The binder covers a surface of human BTB/POZ domain-containing protein 19 (BTBD19) that runs from an exposed strand edge, across helices bearing both hydrophobic and charged side chains, to a charged loop. The starting design is an 81-residue minibinder. All structures and effects described here are computed predictions, with no experimental test behind them.

Target sequence: MEPLGLVVHGKAEPFSAALRSLVNNPRYSDVCFVVGQERQEVFAHRCLLACRCNFFQRLLGTEPGPGVPSPVVLSTVPTEAFLAVLEFLYTNSVKLYRHSVLEVLTAAVEYGLEELRELCLQFVVKVLDVDLVCEALQVAVTFGLGQLQERCVAFIEAHSQEALRTRGFLELSAAALLPLLRSDKLCVDEAELVRAARSWARVGAAVLERPVAEVAAPVVKELRLALLAPAELSALEEQNRQEPLIPVEQIVEAWKCHALRRGDEARGAPCRRRRGTLPREHHRFLDLSFK

Starting binder sequence: SKIVFIRIWAWRHSPERIIRYAWEEAREYAEEGYEVWIFIRGGSEEELRRIFEALKELLEKAGLKVRIEIKDGTIWIEARE

Co-folded model of the target and the binder:
Amino acid sequence: MEPLGLVVHGKAEPFSAALRSLVNNPRYSDVCFVVGQERQEVFAHRCLLACRCNFFQRLLGTEPGPGVPSPVVLSTVPTEAFLAVLEFLYTNSVKLYRHSVLEVLTAAVEYGLEELRELCLQFVVKVLDVDLVCEALQVAVTFGLGQLQERCVAFIEAHSQEALRTRGFLELSAAALLPLLRSDKLCVDEAELVRAARSWARVGAAVLERPVAEVAAPVVKELRLALLAPAELSALEEQNRQEPLIPVEQIVEAWKCHALRRGDEARGAPCRRRRGTLPREHHRFLDLSFK
Amino acid sequence: SKIVFIRIWAWRHSPERIIRYAWEEAREYAEEGYEVWIFIRGGSEEELRRIFEALKELLEKAGLKVRIEIKDGTIWIEARE
């Protein structure tokens, strides 16, 4: 016969408040982090970190060294995001803000904090806007966060022209840009999309120290050049001579589409108009091919 | 013991800059007694493979005790003296 026992609970708020008082508190601390570009010192308690987080258990799993706690340098996480992680580890709760949530999400993924990751994802979706969405998409692609990726792509599809003009768009990786360029729902004229892709490739060329054409190579096949008017395609050829972006073979296939009036037989890039765009006169040849 | 944790976004830097930066940081911190953990994330598979092979060779030639692998679009490096 098993003895009867009763689990009883103290008040949660005073318990949480006591633990919160230890966040970045040198009192009783046995590890010091040096965080971010400014090398901010952040004091912490190994027992709380190791019991709440396998990443820190592994990182701090050896016994403490003698004397002064050895520093742990976290060179790229911002102090605000790291403090949010600590607050969550200490108290099982944290206040999230739009300006820092992507960095908190990044840290949560890197430290294997699945619950914090999910809480951050829910918050990102709530605060998503034109100025945040491309950075959020990049985080989603970088870490394989499929639901966030789908929400970001859908948001950009609904706000295409605005999103393409953001700094966040210009800073996307090729891998993050591909889902956008593949979308039939992107509400932007193809000529404008080609210009956006060139601007993107120029920024990437400067950052990666590579020619524009090399930066663009992973993504240019997704541009639907047959949708360009002949004058636009001619202008693209001239721009391509001065600053190569698109392989000449792809431009030739677009001209063949126009000359043969047979989009489906041109073989190559899709000829489908993006669903949110207005039809243009030269699209009539393509529509007849596809119905 | 001392630990340093460095994250590098591969799409924001040329492979040559990533290789030099990661090698210099790993060597300098390891010489100061740190256990060095470097994560290089993103970028193309081809670029990551090139970075991986170059860093493995450089770090082993430097006489460091190195574990290096590629997993899920990330190069993971653990290095120490």
């Amino acid at each position: 016969m098993e003895p009867l026992g009763l689990v009883v609970h103290g008040k949660a708020e005073p318990f949480s408040a006591a633990l919160r008082s230890l966040v970045n508190n040198p009192r009783y601390s046995d590890v010091c982090f040096v965080v971010g570009q400014e090398r901010q010192e952040v004091f912490a308690h190994r027992c709380l970190l190791a019991c709440r987080c396998n990443f820190f258990q592994r990182l701090l799993g050896t016994e403490p060294g003698p004397g002064v706690p050895s520093p742990v340098v976290l060179s790229t996480v911002p102090t605000e995001a790291f403090l949010a992680v600590l607050e969550f580890l200490y108290t099982n709760s944290v206040k999230l803000y739009r300006h820092s949530v992507l960095e908190v999400l990044t840290a949560a993924v890197e430290y294997g904090l699945e619950e914090l990751r999910e809480l951050c994802l829910q918050f990102v979706v709530k605060v998503l806007d034109v100025d945040l969405v491309c950075e959020a998409l990049q985080v989603a692609v970088t870490f394989g966060l499929g639901q966030l990726q789908e929400r970001c792509v859908a948001f950009i599809e609904a706000h295409s022209q605005e999103a393409l003009r953001t700094r966040g768009f210009l800073e996307l990786s090729a891998a993050a840009l591909l889902p956008l360029l593949r979308s039939d729902k992107l509400c932007v004229d193809e000529a404008e999309l080609v210009r956006a892709a060139r601007s993107w490739a120029r920024v990437g060329a400067a950052v990666l120290e590579r020619p524009v054409a090399e930066v663009a190579a992973p993504v240019v096949k997704e541009l639907r050049l047959a949708l360009l008017a002949p004058a636009e395609l001619s202008a693209l050829e001239e721009q391509n001579r001065q600053e190569p972006l698109i392989p000449v073979e792809q431009i030739v296939e677009a001209w063949k589409c126009h000359a043969l009036r047979r989009g489906d037989e041109a073989r190559g890039a899709p000829c489908r108009r993006r669903r949110g765009t207005l039809p243009r006169e030269h699209h009539r040849f393509l529509d007849l091919s596809f119905k | 013991s001392k630990i340093v944790f460095i994250r590098i976004w591969a799409w924001r830097h040329s492979p040559e800059r990533i290789i030099r930066y990661a090698w210099e940081e790993a060597r300098e911190y390891a010489e100061e007694g740190y256990e060095v953990w470097i994560f290089i994330r993103g970028g193309s598979e081809e670029e990551l493979r090139r970075i991986f092979e170059a860093l493995k060779e450089l770090l082993e030639k430097a006489g460091l005790k190195v574990r290096i692998e590629i997993k899920d679009g990330t190069i993971w490096i653990e290095a120490r003296e």

The binder's first strand pairs with the target's backbone at Pro71, Val73 and Ser75. Binder Arg7 and Arg41 form salt bridges with target Glu110, while binder Trp9, Trp11 and Trp37 rest against the target's helices. Each candidate is built on the best design so far, the incumbent, and compared with it.

The first candidate combines V4F, R7H and R17Y, and is predicted to bind far more weakly. In the incumbent, these binder positions touch target Val73 and form salt bridges with Glu110 and Glu209. Removing both arginines plausibly sacrifices that charge pairing, but the candidate cannot be placed reliably on the target, so its contacts are unknown.

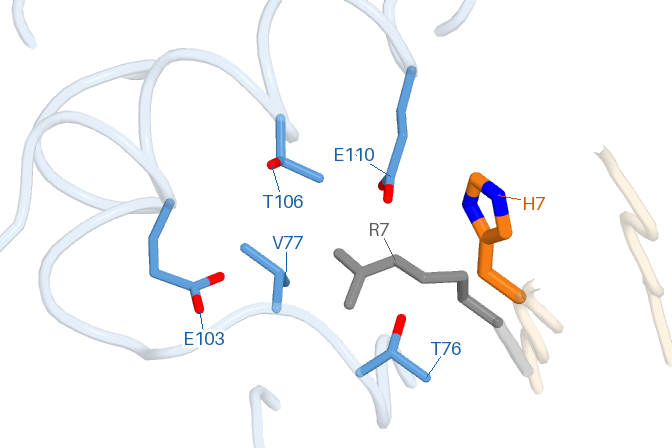
R7H near target Thr76, Glu103 and Glu110, with the old side chain in gray, the new one in orange and target residues in blue. Only one of the repeated predictions is pictured each time, with dashes for its possible hydrogen bonds; some don't hold up in repeat predictions, and the text doesn't count them.

With R41F and S44D, computed binding goes down sharply. Phe41, on the binder's second strand, lies against target Glu110 and Phe143 but cannot keep arginine's salt bridge. Covering a carboxylate without offering a polar partner may be costly, although the loop substitution S44D, which makes no lasting contact, could also contribute.

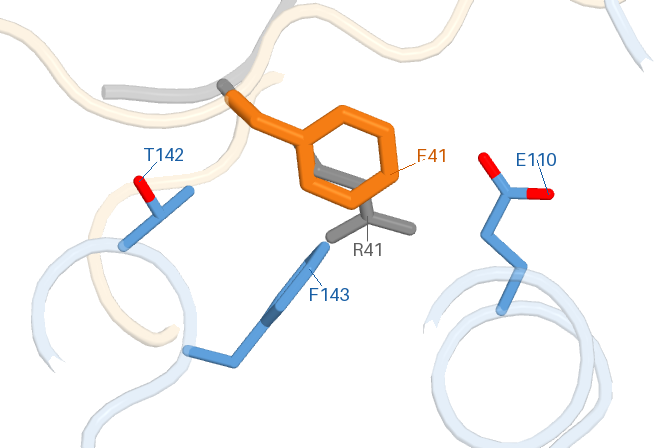
R41F beside target Glu110, Thr142 and Phe143.

I3L, F5T and R7T together make the modelled interaction much weaker. They replace first-strand side chains that meet target Leu59, Phe55, Leu74 and Glu110. No dependable bound arrangement emerges, but small threonines probably cannot supply the bulk of phenylalanine or the reach and charge of arginine.

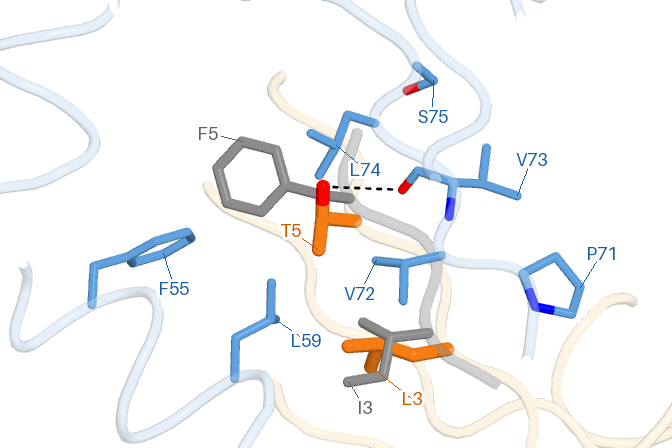
F5T and I3L near target Phe55, Leu59 and the stretch from Pro71 to Ser75.

The candidate carrying H13W, R41Y and S44T is expected to be a stronger binder. Binder Tyr41 lies against target Glu110 and Phe143, as phenylalanine did, but also hydrogen-bonds to the glutamate, suggesting that a ring suits this site if it has a polar tip. Binder Arg7 gains a salt bridge to target Glu103, while Arg17 loses its own to Glu209. In the binder's loops, position 13 still only grazes the target and position 44 has no steady contact. The effects cannot be separated, and all three substitutions pass into the new incumbent.

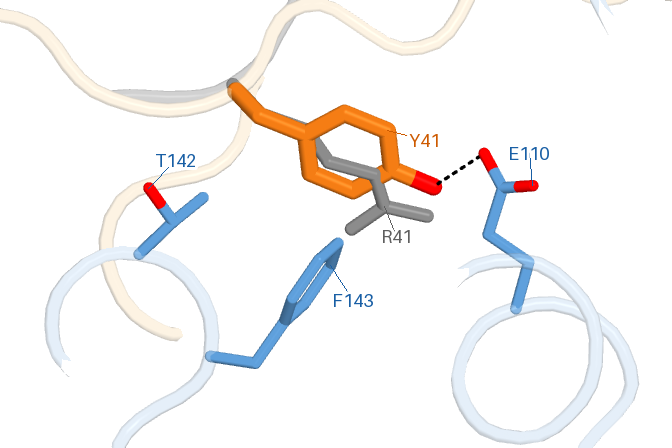
R41Y beside target Glu110, Thr142 and Phe143.

W13Y with F39L leaves computed binding about the same, so neither is kept. Either ring at binder position 13 merely brushes target Leu208, and neither residue at position 39 holds a contact, so there is little direct interaction to alter.

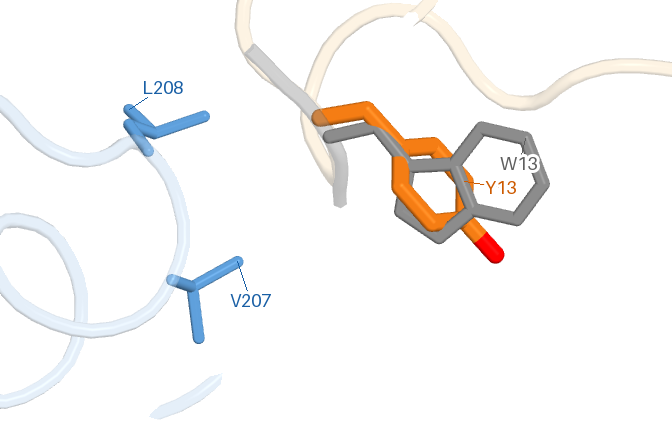
W13Y near target Val207 and Leu208.

Combining A10I, W13H and R50E gives a candidate predicted to bind much more weakly. Binder positions 10 and 50 lack stable contacts before and after, and position 13 stays peripheral. Target Arg210 exchanges binder Glu47 for Glu16 as its partner, but the contacts do not explain so large a loss.

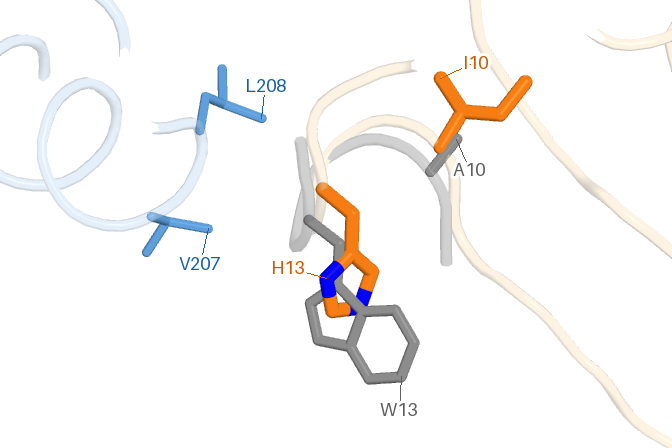
W13H and A10I near target Val207 and Leu208.

After W13H, S14D and F39R, the modelled interaction is essentially unchanged, and the incumbent stays. Binder Asp14 forms a salt bridge with target Arg210, and binder Arg39 reaches the backbone of target Glu110. However, binder Glu47 lets go of Arg210, and binder Arg7 loses a hydrogen bond to target Thr76, so gains and losses may cancel.

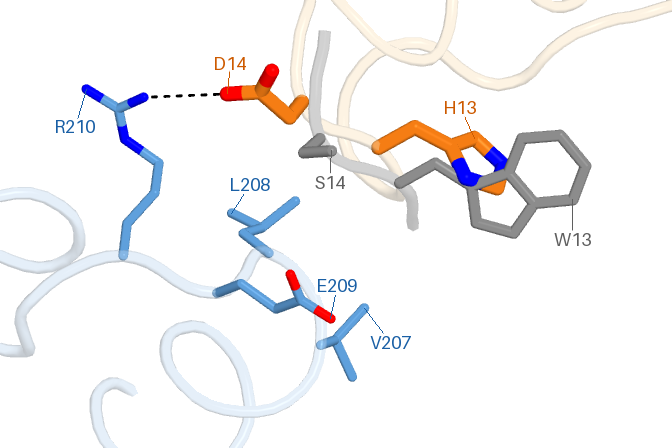
S14D and W13H beside target Leu208, Glu209 and Arg210.

Computed binding goes down slightly with W13H, S14T and R17M. Binder Thr14 sits more fully against target Leu208 than serine did, while position 17 has no steady partner in either design. Elsewhere, binder Phe5, Arg7 and Trp37 each lose a contact, which may outweigh the gains.

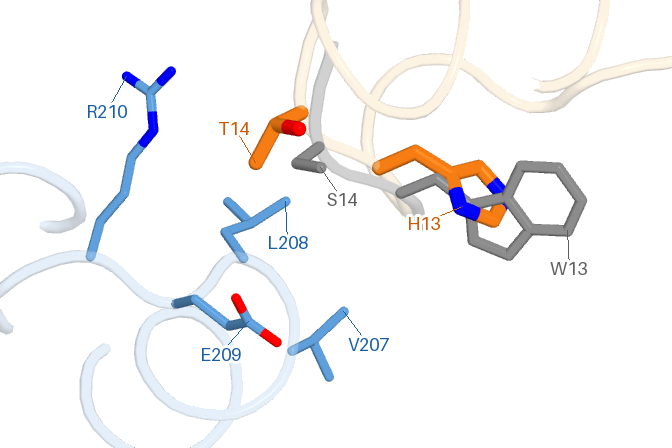
S14T and W13H beside target Val207, Leu208 and Glu209.

Pairing I3F with W13H yields a design predicted to bind more tightly. Binder Phe3 preserves the strand pairing and the contact with target Leu59, and its larger side chain also reaches Val72. Fuller hydrophobic coverage is a plausible cause, since His13 skims the surface much as tryptophan did, though the salt bridge from binder Arg17 to target Glu209 also returns. Both substitutions are carried forward.

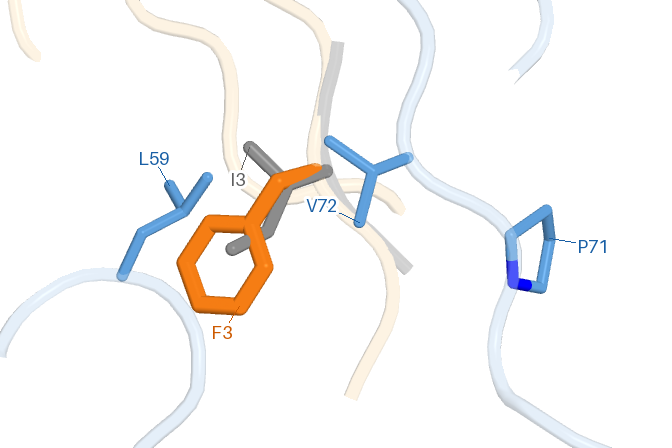
I3F among target Leu59, Pro71 and Val72.

A candidate with F3I, H13F and R50E is expected to be a slightly weaker binder. Binder Ile3 gives up target Val72 and the backbone hydrogen bond to Pro71, while Phe13 remains marginal. On the binder's second helix, Glu50 turns a like-charge encounter with target Arg210 into a salt bridge, perhaps softening the loss.

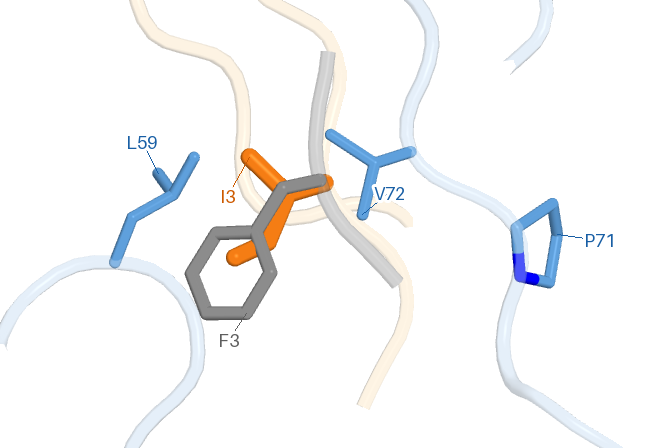
F3I among target Leu59, Pro71 and Val72.

When F3I comes with A10L, the modelled interaction gets weaker. Binder position 3 loses the same contacts, and Leu10 lacks alanine's light touch on target Leu208. This supports a preference for phenylalanine at position 3, although no candidate changes it alone.

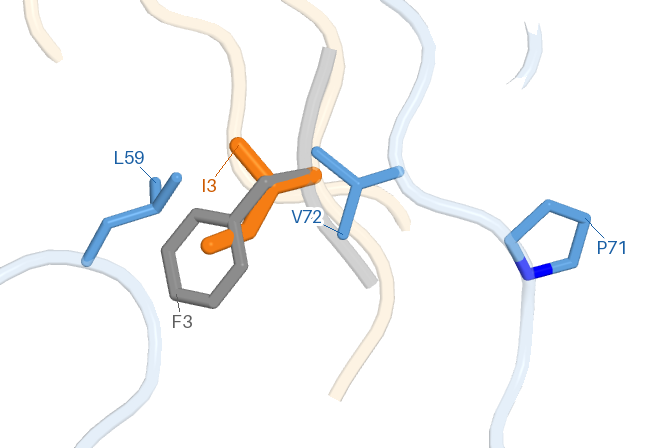
F3I with target Leu59, Pro71 and Val72 alongside.

F39R and E45P send computed binding up slightly, and both join the incumbent. Binder Arg39, on the second strand, just reaches target Phe55, where phenylalanine had no steady contact. Position 45 stays clear of the target. Proline can suit the start of a helix, but the contacts offer no clear explanation for this small gain.

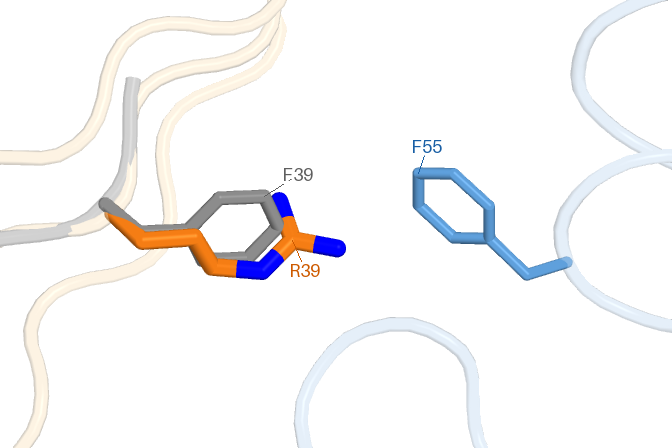
F39R near target Phe55.

With K2E and R12K, the design is predicted to bind about as tightly as before, and neither substitution is retained. Binder Glu2 hydrogen-bonds to target Ser70, which lysine only brushed, while position 12 stays at the fringe. An exposed hydrogen bond competes with water and may add little, and binder Trp9 also loses contact with target Thr142.

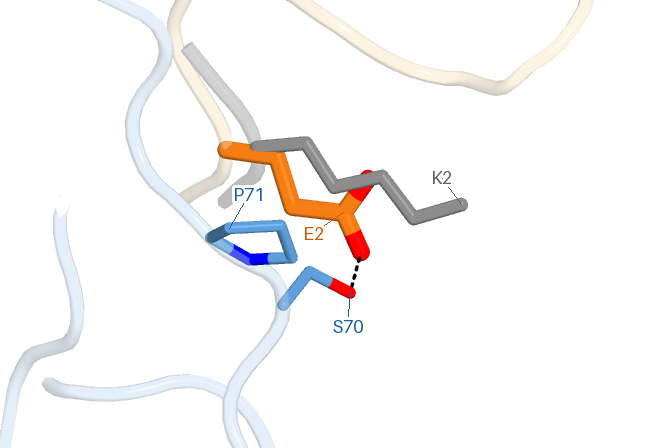
K2E beside target Ser70 and Pro71.

K2E together with F52L is expected to give a weaker binder. Here binder Glu2 leans on target Pro71 without the Ser70 hydrogen bond, and binder Ser14 slips off target Leu208. Position 52 makes no lasting target contact with either side chain, so any cost of shrinking it may arise within the binder's own fold.

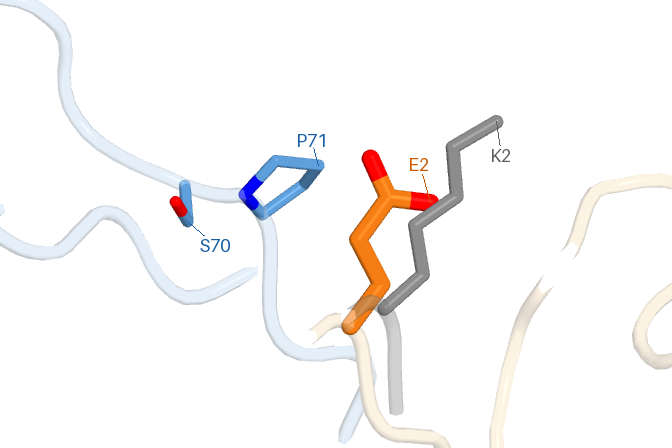
K2E with target Ser70 and Pro71 alongside.

The modelled interaction gets far weaker with F3I, R7M and P45E. Binder Met7 still lies against target Thr76 and Glu110, but being neutral it cannot keep arginine's salt bridges to Glu103 and Glu110. A new bridge from binder Arg39 to Glu110 apparently does not compensate. The missing charge is a likely contributor, though Ile3 again sheds contacts and Pro45, away from the interface, is also removed.

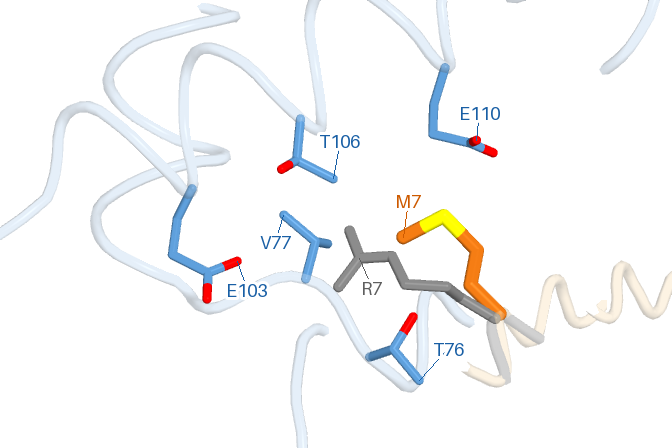
R7M near target Thr76, Glu103 and Glu110.

The best design overall carries I3F, F39R, R41Y, S44T and E45P, and is predicted to bind far more tightly than the start, with a confidently modelled interface.

Final binder sequence: SKFVFIRIWAWRHSPERIIRYAWEEAREYAEEGYEVWIRIYGGTPEELRRIFEALKELLEKAGLKVRIEIKDGTIWIEARE

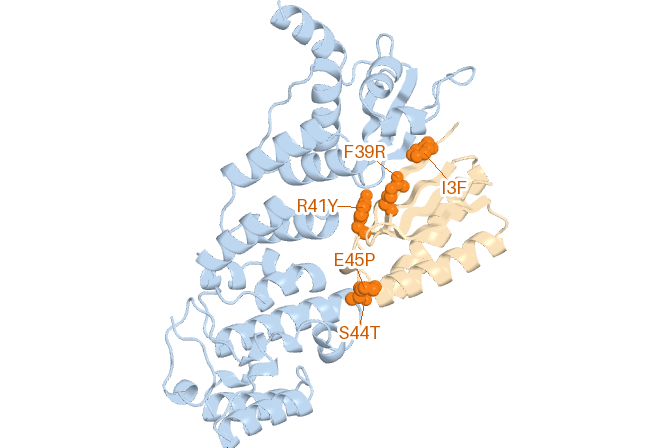
The final complex, with the target in pale blue, the binder in pale orange and side chains that differ from the start as orange spheres.

Against this surface of BTBD19, the predictions favor a binder strand paired along target Pro71 to Ser75, with large hydrophobic side chains: Phe3 over target Leu59 and Val72, and Phe5 over Leu74. At the acidic patch, they favor a long, positive side chain at binder position 7 to span Glu103 and Glu110, and a hydrogen-bonding ring at position 41 to meet Glu110 and Phe143. Binder Trp9, Trp11 and Trp37 cover the neighboring helices, though no alternatives were tried there.

Since substitutions always came in groups, the cautions are inferences. The predictions argue against shrinking binder Phe3 or Phe5, neutralizing Arg7, putting a purely nonpolar ring at position 41 or enlarging Ala10. Changes at the rim, at binder positions 2 and 12 to 14, show no clear computed benefit.